The starting design was a 113-residue nanobody, modelled against a DUF1828 domain-containing protein from Companilactobacillus sp. It sat with its CDR2 and CDR3 loops against a target helix and part of its framework against a target loop. Nothing here was measured: every structure and outcome is a computed prediction.

Target sequence: MDNKEYFTFPFEVGPLNGVKLRSISDSGMTYISDEGKVVSKLVVSGISPTKIEECAAKFGVTFADQILSIKVNNSELKMGKDKILQTILILATSR

Starting nanobody: DVQLVESGGGLVQPGGSLRLSCAASESIFSGNNMAWYRQGPGEQRELVAVIFGNGIAIYADSVKGRFTISRDNAKNMVYLLMSNLRPEDTAVYYCNRLGGSPWGQGTQVTVSS

Computed backbone of the complex, before any changes:
Amino acid sequence: MDNKEYFTFPFEVGPLNGVKLRSISDSGMTYISDEGKVVSKLVVSGISPTKIEECAAKFGVTFADQILSIKVNNSELKMGKDKILQTILILATSR
Amino acid sequence: DVQLVESGGGLVQPGGSLRLSCAASESIFSGNNMAWYRQGPGEQRELVAVIFGNGIAIYADSVKGRFTISRDNAKNMVYLLMSNLRPEDTAVYYCNRLGGSPWGQGTQVTVSS
Repeated sequence: MDNKEYFTFPFEVGPLNGVKLRSISDSGMTYISDEGKVVSKLVVSGISPTKIEECAAKFGVTFADQILSIKVNNSELKMGKDKILQTILILATSR
Repeated sequence: DVQLVESGGGLVQPGGSLRLSCAASESIFSGNNMAWYRQGPGEQRELVAVIFGNGIAIYADSVKGRFTISRDNAKNMVYLLMSNLRPEDTAVYYCNRLGGSPWGQGTQVTVSS
């Protein structure tokens, strides 16, 4: 059964005032995504899409169509959330 | 059951130093990136520093060069060494895993001239 929920991280860092991530669970897998909203803020603040792609790759996070996402087994949900947050935070504190 | 205990806060003058300590339960600490946050009066809790499991540390711009985060994986401890403290650093400081809950009581840091 599909489940949708949002994870909100109420912290301020760099150009970000909070981080909201969507997760969708389906048949033992979970997709976690910024829905392009964090990426948009990073790009507007001057962080290049190339830098976003390179950083995402280091953490096994997908950057496609200006969206950050990760697909993990439900047993790895904590790890997946941490990886996408690590990517976002490194980018947000880059200068 | 207590999952997070912050300590080491206090009253210091500008330019002073403090070392904060955090004792975390294994369930919060093991396998997780750990962080220090702070919350000033009437403000939202903000991220101060993160220490990744691989030892990489990331800092908010406001504290770069003044604060150092570290961890002791054998003891499930996280530390924040604060140097050259400023009045704007006055806050309750909290530790947690990155993006996690629940929260401890925090430890008050007051920097007054």

Residues are numbered sequentially along each chain, not by an antibody scheme. The nanobody's framework residues Tyr37 and Leu47 rested on the target's Phe11. Along the target helix, Gln86 met Phe52 and Ile90 met Ile58, both from CDR2, while Leu89 met Leu98 from CDR3. Each mutant was built on the best design so far, called the template, and compared with it.

The first mutant, F52Y, added a hydroxyl to the CDR2 ring that lay against the target's Gln86. The swap was predicted to be deleterious, and the model could not place the nanobody with confidence. A hydroxyl needs room and a hydrogen-bond partner, and it may have lacked one or both.

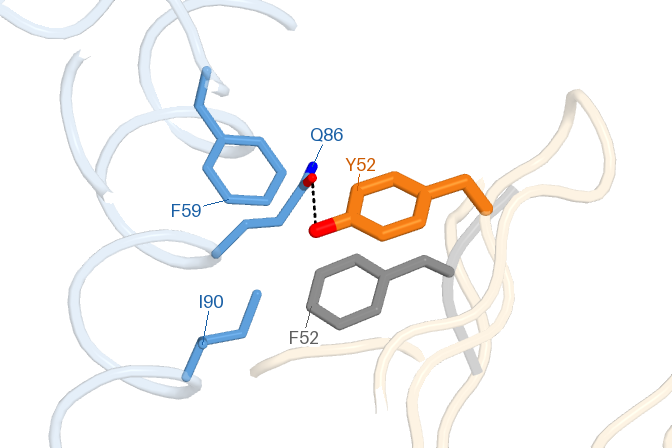
F52Y beside the target's Phe59, Gln86 and Ile90, with the old side chain gray, the new one orange and target residues blue. In every panel, a dashed line is a polar contact in that particular model; the text follows the consensus of the predictions, so the two can differ.

L98V shortened the CDR3 leucine that touched the target's Leu89. This mutant was less likely to bind, by the model, and had no reliable pose. Valine is also hydrophobic, but it branches closer to the backbone and may not have reached the target.

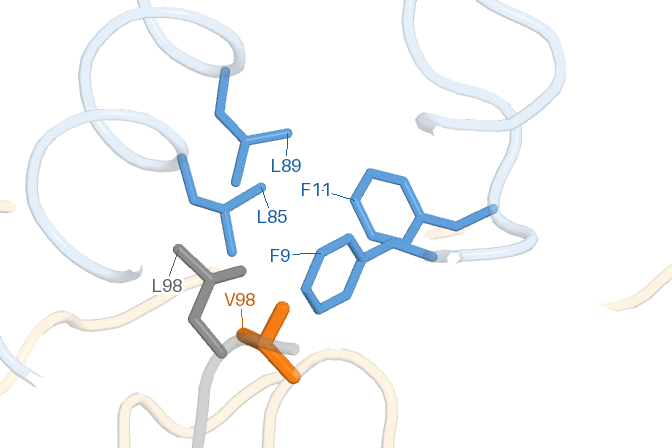
L98V with the target's Phe9, Phe11, Leu85 and Leu89.

I58W put the largest side chain in place of the isoleucine resting on the target's Ile90. It was expected to hurt. No dependable complex emerged, perhaps because a rigid indole could not fit where a compact side chain had met the helix.

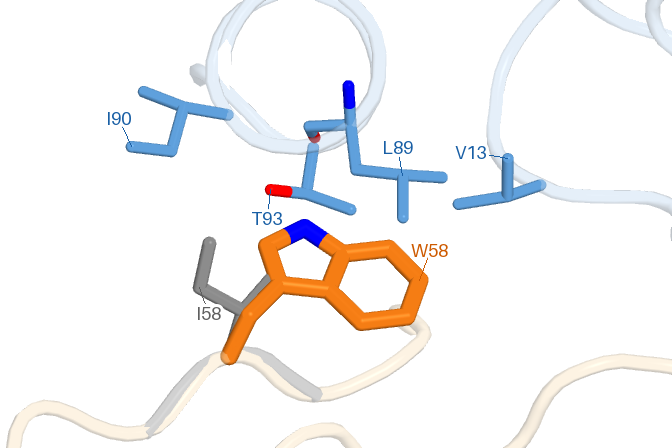
I58W, laid onto the template's pose, with the target's Val13, Leu89, Ile90 and Thr93.

N32S/N33D/Y59R changed residues at the edge of the interface. Asn32 and Asn33 in CDR1 grazed the target's Lys78 and Asp82 respectively, and Tyr59 in CDR2 grazed its Thr93. The result was expected to be a weaker binder, and its position was uncertain. An aspartate at 33 could have been repelled by Asp82, though the other swaps may have contributed.

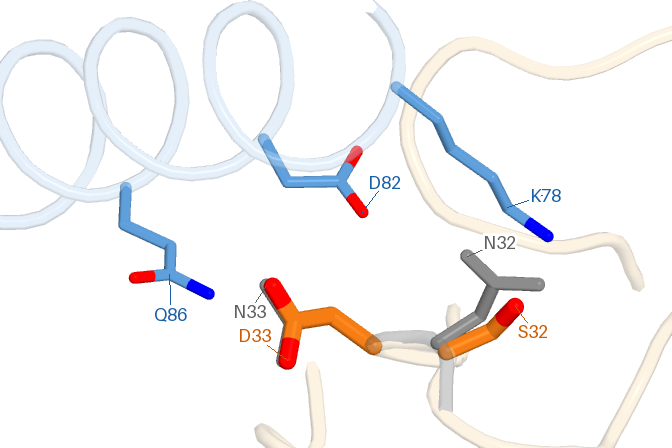
N32S/N33D, laid onto the template's pose, near the target's Lys78, Asp82 and Gln86.

With I58Y, a phenol ring replaced the isoleucine on the target's Ile90. The prediction was that this would be deleterious, again without a settled pose. Like tryptophan, tyrosine is long and flat, which suggested that the site preferred a smaller aliphatic shape.

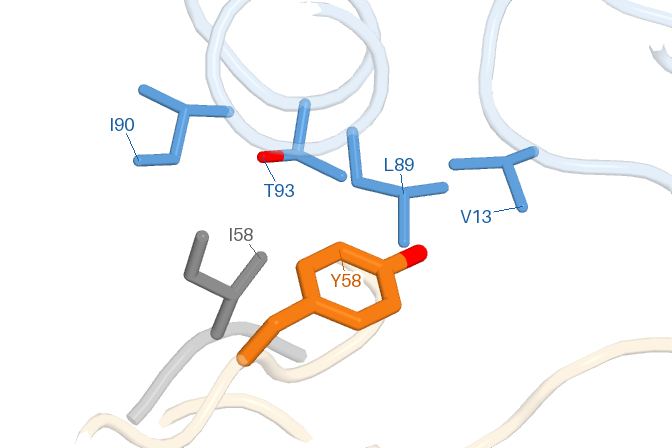
I58Y with the target's Val13, Leu89, Ile90 and Thr93.

L98W/G99V enlarged neighboring CDR3 residues, of which Leu98 lay on the target's Leu89 and Gly99 only brushed its Phe9. The pair was expected to hurt, and the model found no convincing arrangement. The tryptophan may have crowded the interface, or the loop may have needed glycine's flexibility.

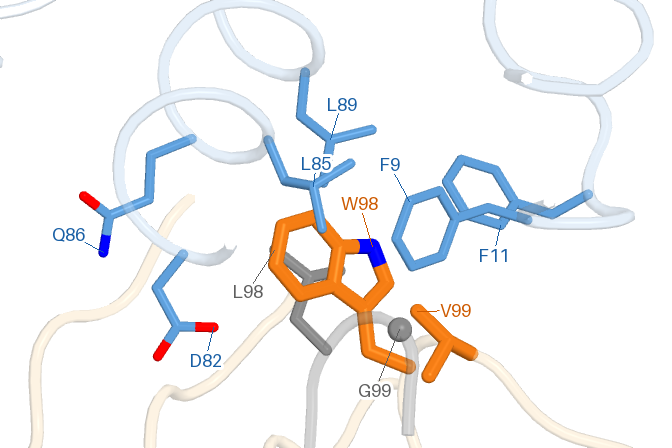
L98W/G99V among the target's Phe9, Phe11, Asp82, Leu85, Gln86 and Leu89.

F52W widened the aromatic ring that sat on the target's Gln86. By the model, this mutant was less likely to bind, and its docking was unresolved. Tyrosine and tryptophan both add size and a polar group, so the plain phenyl ring probably suited this spot better.

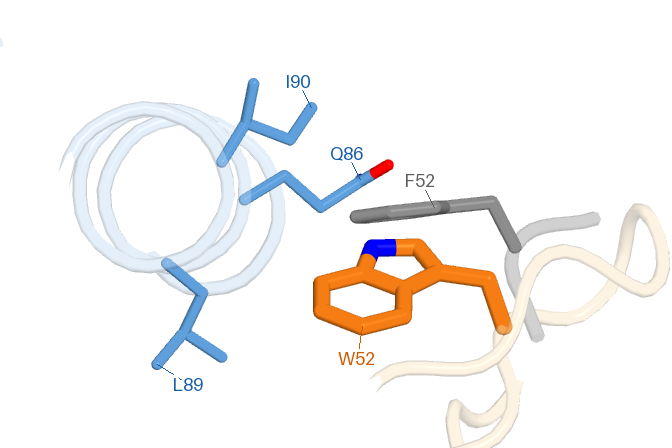
F52W with the target's Gln86, Leu89 and Ile90.

I58N/G99I made the residue on the target's Ile90 polar and gave a branched side chain to the glycine that skimmed its Phe9. The combination was predicted to be deleterious and yielded no trustworthy pose. An amide is a poor partner for a hydrophobic surface, but a stiffer CDR3 could also have been responsible.

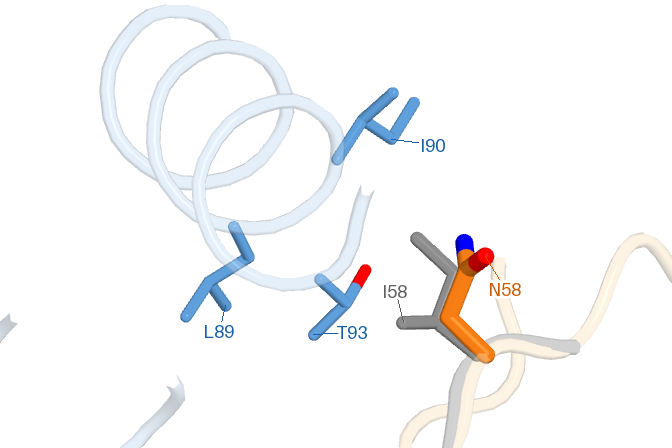
I58N, laid onto the template's pose, with the target's Leu89, Ile90 and Thr93.

I56L/Y59I altered CDR2 at Ile56, which had no consistent contact with the target, and at Tyr59, which grazed the target's Thr93. This mutant was expected to be a much stronger binder and became the template. Leu56 now lay against the target's Phe59 and Gln86, while Ile59 still only grazed Thr93. Elsewhere, the nanobody's Asp61 settled against Thr93, and its Leu98 left Leu89. Leucine branches farther from the backbone than isoleucine, which may have let it reach the target, although the swaps were not separated here.

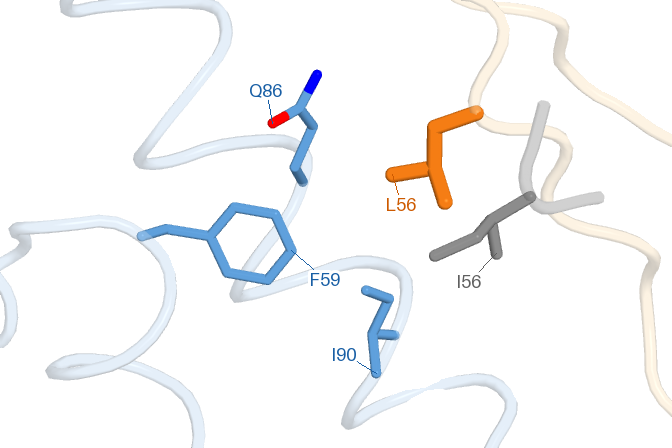
I56L with the target's Phe59, Gln86 and Ile90.

N32Y/N33R/G99A was built on this new template. There, Asn32 brushed the target's Lys78, Asn33 hydrogen-bonded to its Asp82, and Gly99 lightly touched its Thr8, Phe9 and Phe11. The swaps were expected to hurt. Tyr32 stayed marginal, but Arg33 formed a salt bridge with Asp82 and leaned on it and Leu85. Ala99 met Phe9, and the nanobody's Leu98 picked up Phe9 and Leu85. These favorable-looking contacts did not explain the outcome.

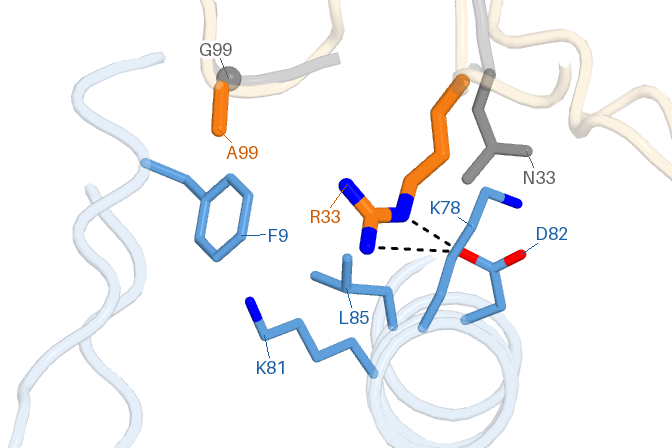
N33R/G99A with the target's Phe9, Lys78, Lys81, Asp82 and Leu85.

V50F/N54T/L56M changed CDR2 where Val50 skimmed the target's Leu89, Asn54 skimmed its Gln86, and Leu56 rested on its Phe59 and Gln86. The model rated this mutant far less likely to bind and could not dock it reliably. A phenylalanine at 50 may have been too bulky to fit against the helix, though no single swap could be blamed.

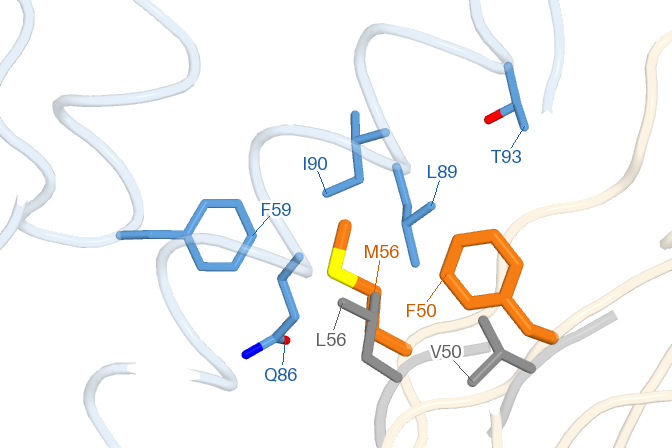
V50F/L56M with the target's Phe59, Gln86, Leu89, Ile90 and Thr93.

A57I enlarged a CDR2 alanine that made no lasting contact with the target. It was predicted to be strongly beneficial and was carried into the template. Ile57 made no lasting contact either, but the nanobody's Asp61 gained a salt bridge with the target's Arg95. The effect was presumably indirect. Beta-branched residues favor an extended backbone, so isoleucine may have steadied the stretch that presents Leu56 and Ile58.

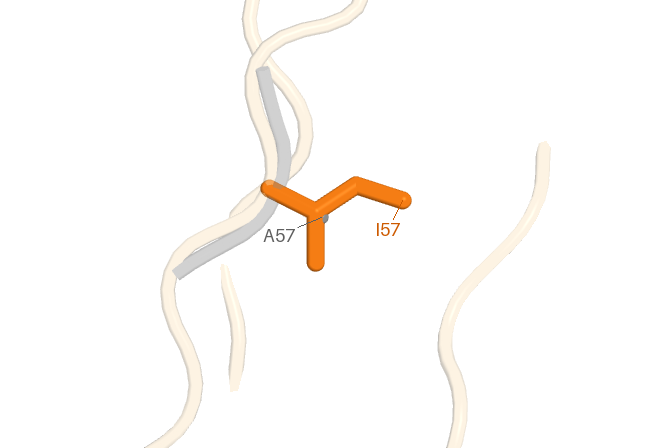
A57I, with no target residue close enough to be drawn.

In F52W/N54K/I59V, the old Phe52 spanned the target's Asp82, Gln86 and Leu89, while Asn54 and Ile59 made glancing contact with its Gln86 and Thr93 respectively. This mutant was expected to be a much weaker binder, and no clear pose was found. Tryptophan at 52 had already been unfavorable alone, making it a plausible contributor, but the other swaps may have added to the loss.

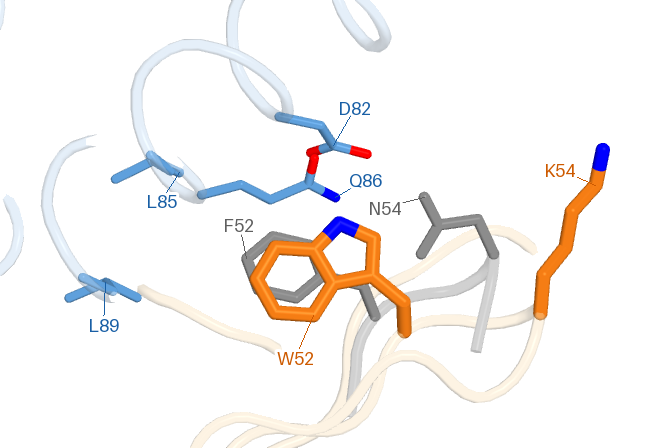
F52W/N54K, laid onto the template's pose, with the target's Asp82, Leu85, Gln86 and Leu89.

F52W/L56I/I59Y paired the same tryptophan with the starting residues at 56 and 59. In the template, Phe52 covered the target's Asp82, Gln86 and Leu89, Leu56 lay on its Phe59 and Gln86, and Ile59 grazed its Thr93. The set was predicted to be deleterious. Trp52 hydrogen-bonded to Asp82 and stayed against it and Gln86, but lost Leu89. Ile56 kept only Gln86, Tyr59 still grazed Thr93, and the salt bridge from the nanobody's Asp61 to Arg95 disappeared. The new hydrogen bond apparently did not make up for these losses.

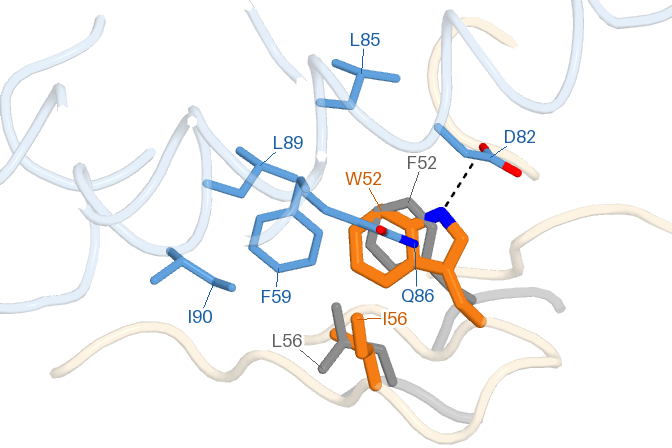
F52W/L56I with the target's Phe59, Asp82, Leu85, Gln86, Leu89 and Ile90.

L56I alone changed only the branching of the residue lying on the target's Phe59 and Gln86. The swap was expected to hurt. Ile56 held on to Phe59 but let go of Gln86. This isolated a preference for leucine in this template, probably because its shape could cover both target residues.

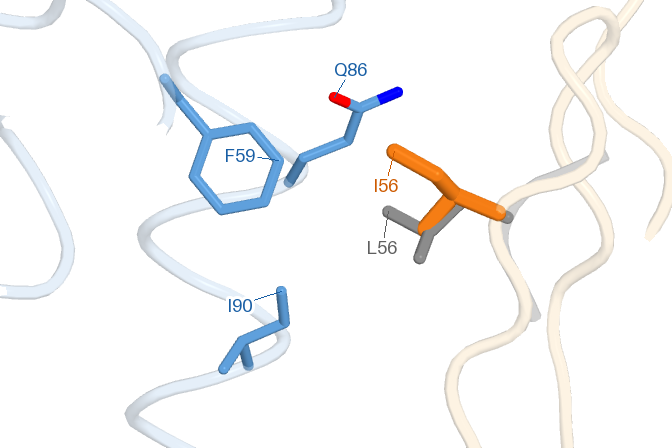
L56I with the target's Phe59, Gln86 and Ile90.

G53D/L56I/I59Y put a charge on a CDR2 glycine with no regular target contact. It also reverted Leu56, which lay on the target's Phe59 and Gln86, and Ile59, which brushed its Thr93. By the model, this mutant was more likely to bind, and it became the template. Asp53 formed a salt bridge with the target's Lys78, although it also sat near the like-charged Asp82. Ile56 and Tyr59 touched the target only lightly. The nanobody lost Gly31's backbone hydrogen bond to Lys78, Phe52's contact with Leu89 and Asp61's salt bridge to Arg95. Since L56I alone had been unfavorable, the new charge pair was the likeliest source of the gain, but G53D was never tried by itself.

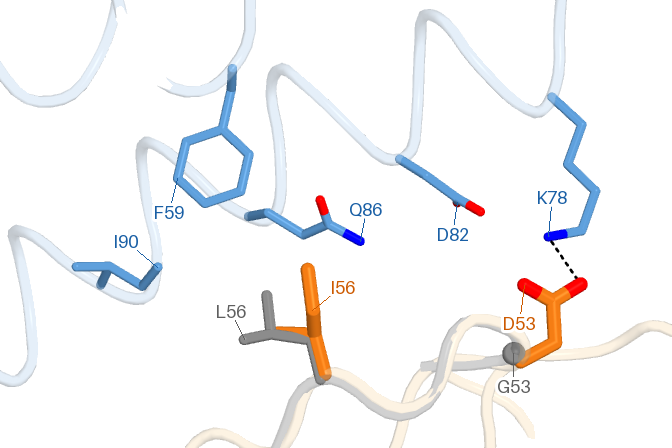
G53D/L56I with the target's Phe59, Lys78, Asp82, Gln86 and Ile90.

I58A/L98V trimmed Ile58, which by now lay across the target's Leu89, Ile90 and Thr93, and Leu98, which rested on its Phe11. The predicted effect was strongly deleterious, leaving the model unsure where the nanobody belonged. Both swaps probably removed useful hydrophobic packing, and L98V had been unfavorable alone in the starting design.

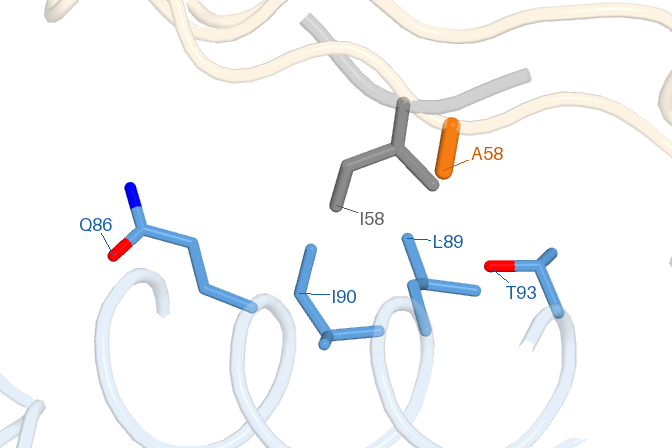
I58A with the target's Gln86, Leu89, Ile90 and Thr93.

The best design overall was the G53D/L56I/I59Y mutant, which was expected to be a much stronger binder than the start and had a confidently modelled interface. Because positions 56 and 59 had returned to their original residues, its net change was just G53D/A57I.

Final nanobody: DVQLVESGGGLVQPGGSLRLSCAASESIFSGNNMAWYRQGPGEQRELVAVIFDNGIIIYADSVKGRFTISRDNAKNMVYLLMSNLRPEDTAVYYCNRLGGSPWGQGTQVTVSS

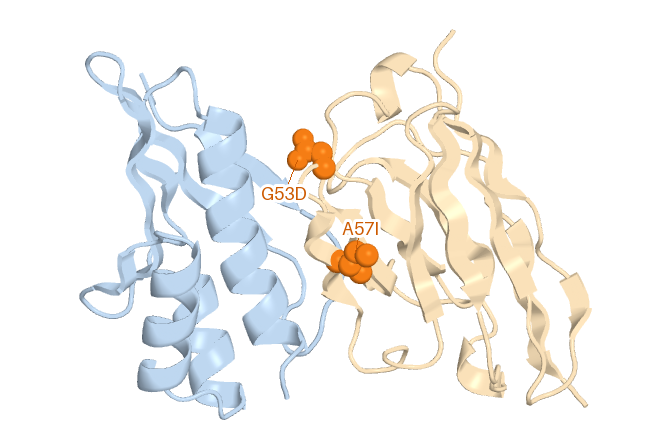
The final complex, with the target pale blue, the nanobody pale orange and the side chains that differ from the start as orange spheres.

For this target, the predictions favor a binder with closely fitted hydrophobic side chains: Ile58 across the target's Leu89, Ile90 and Thr93, Phe52 against its Asp82 and Gln86, and Leu98 on its Phe11. The framework shared the load in the final model, although it was never varied. Tyr37 and Leu47 lay on the target's Phe11, with Leu47 also reaching Val13 and Leu89. The nanobody's Arg45 and Leu47 made backbone hydrogen bonds with the target's Glu12, its Gln44 hydrogen-bonded to the target's Asn17, and its Lys64 to the backbone of Thr93.

At the polar end of the helix, the predictions favor a neutral hydrogen-bonding residue, the binder's Asn33, facing the target's Asp82, and probably an acid at 53 facing Lys78. They also favor isoleucine over alanine at binder position 57, even without direct contact. Leucine was preferred at 56 when compared directly, though the best design did without it. The predictions argue against tyrosine or tryptophan at 52 and 58, and against shortening Leu98. More tentatively, since these swaps only came in combination, they argue against a small or polar residue at 58, a large ring at 50 or 98, and replacing Gly99.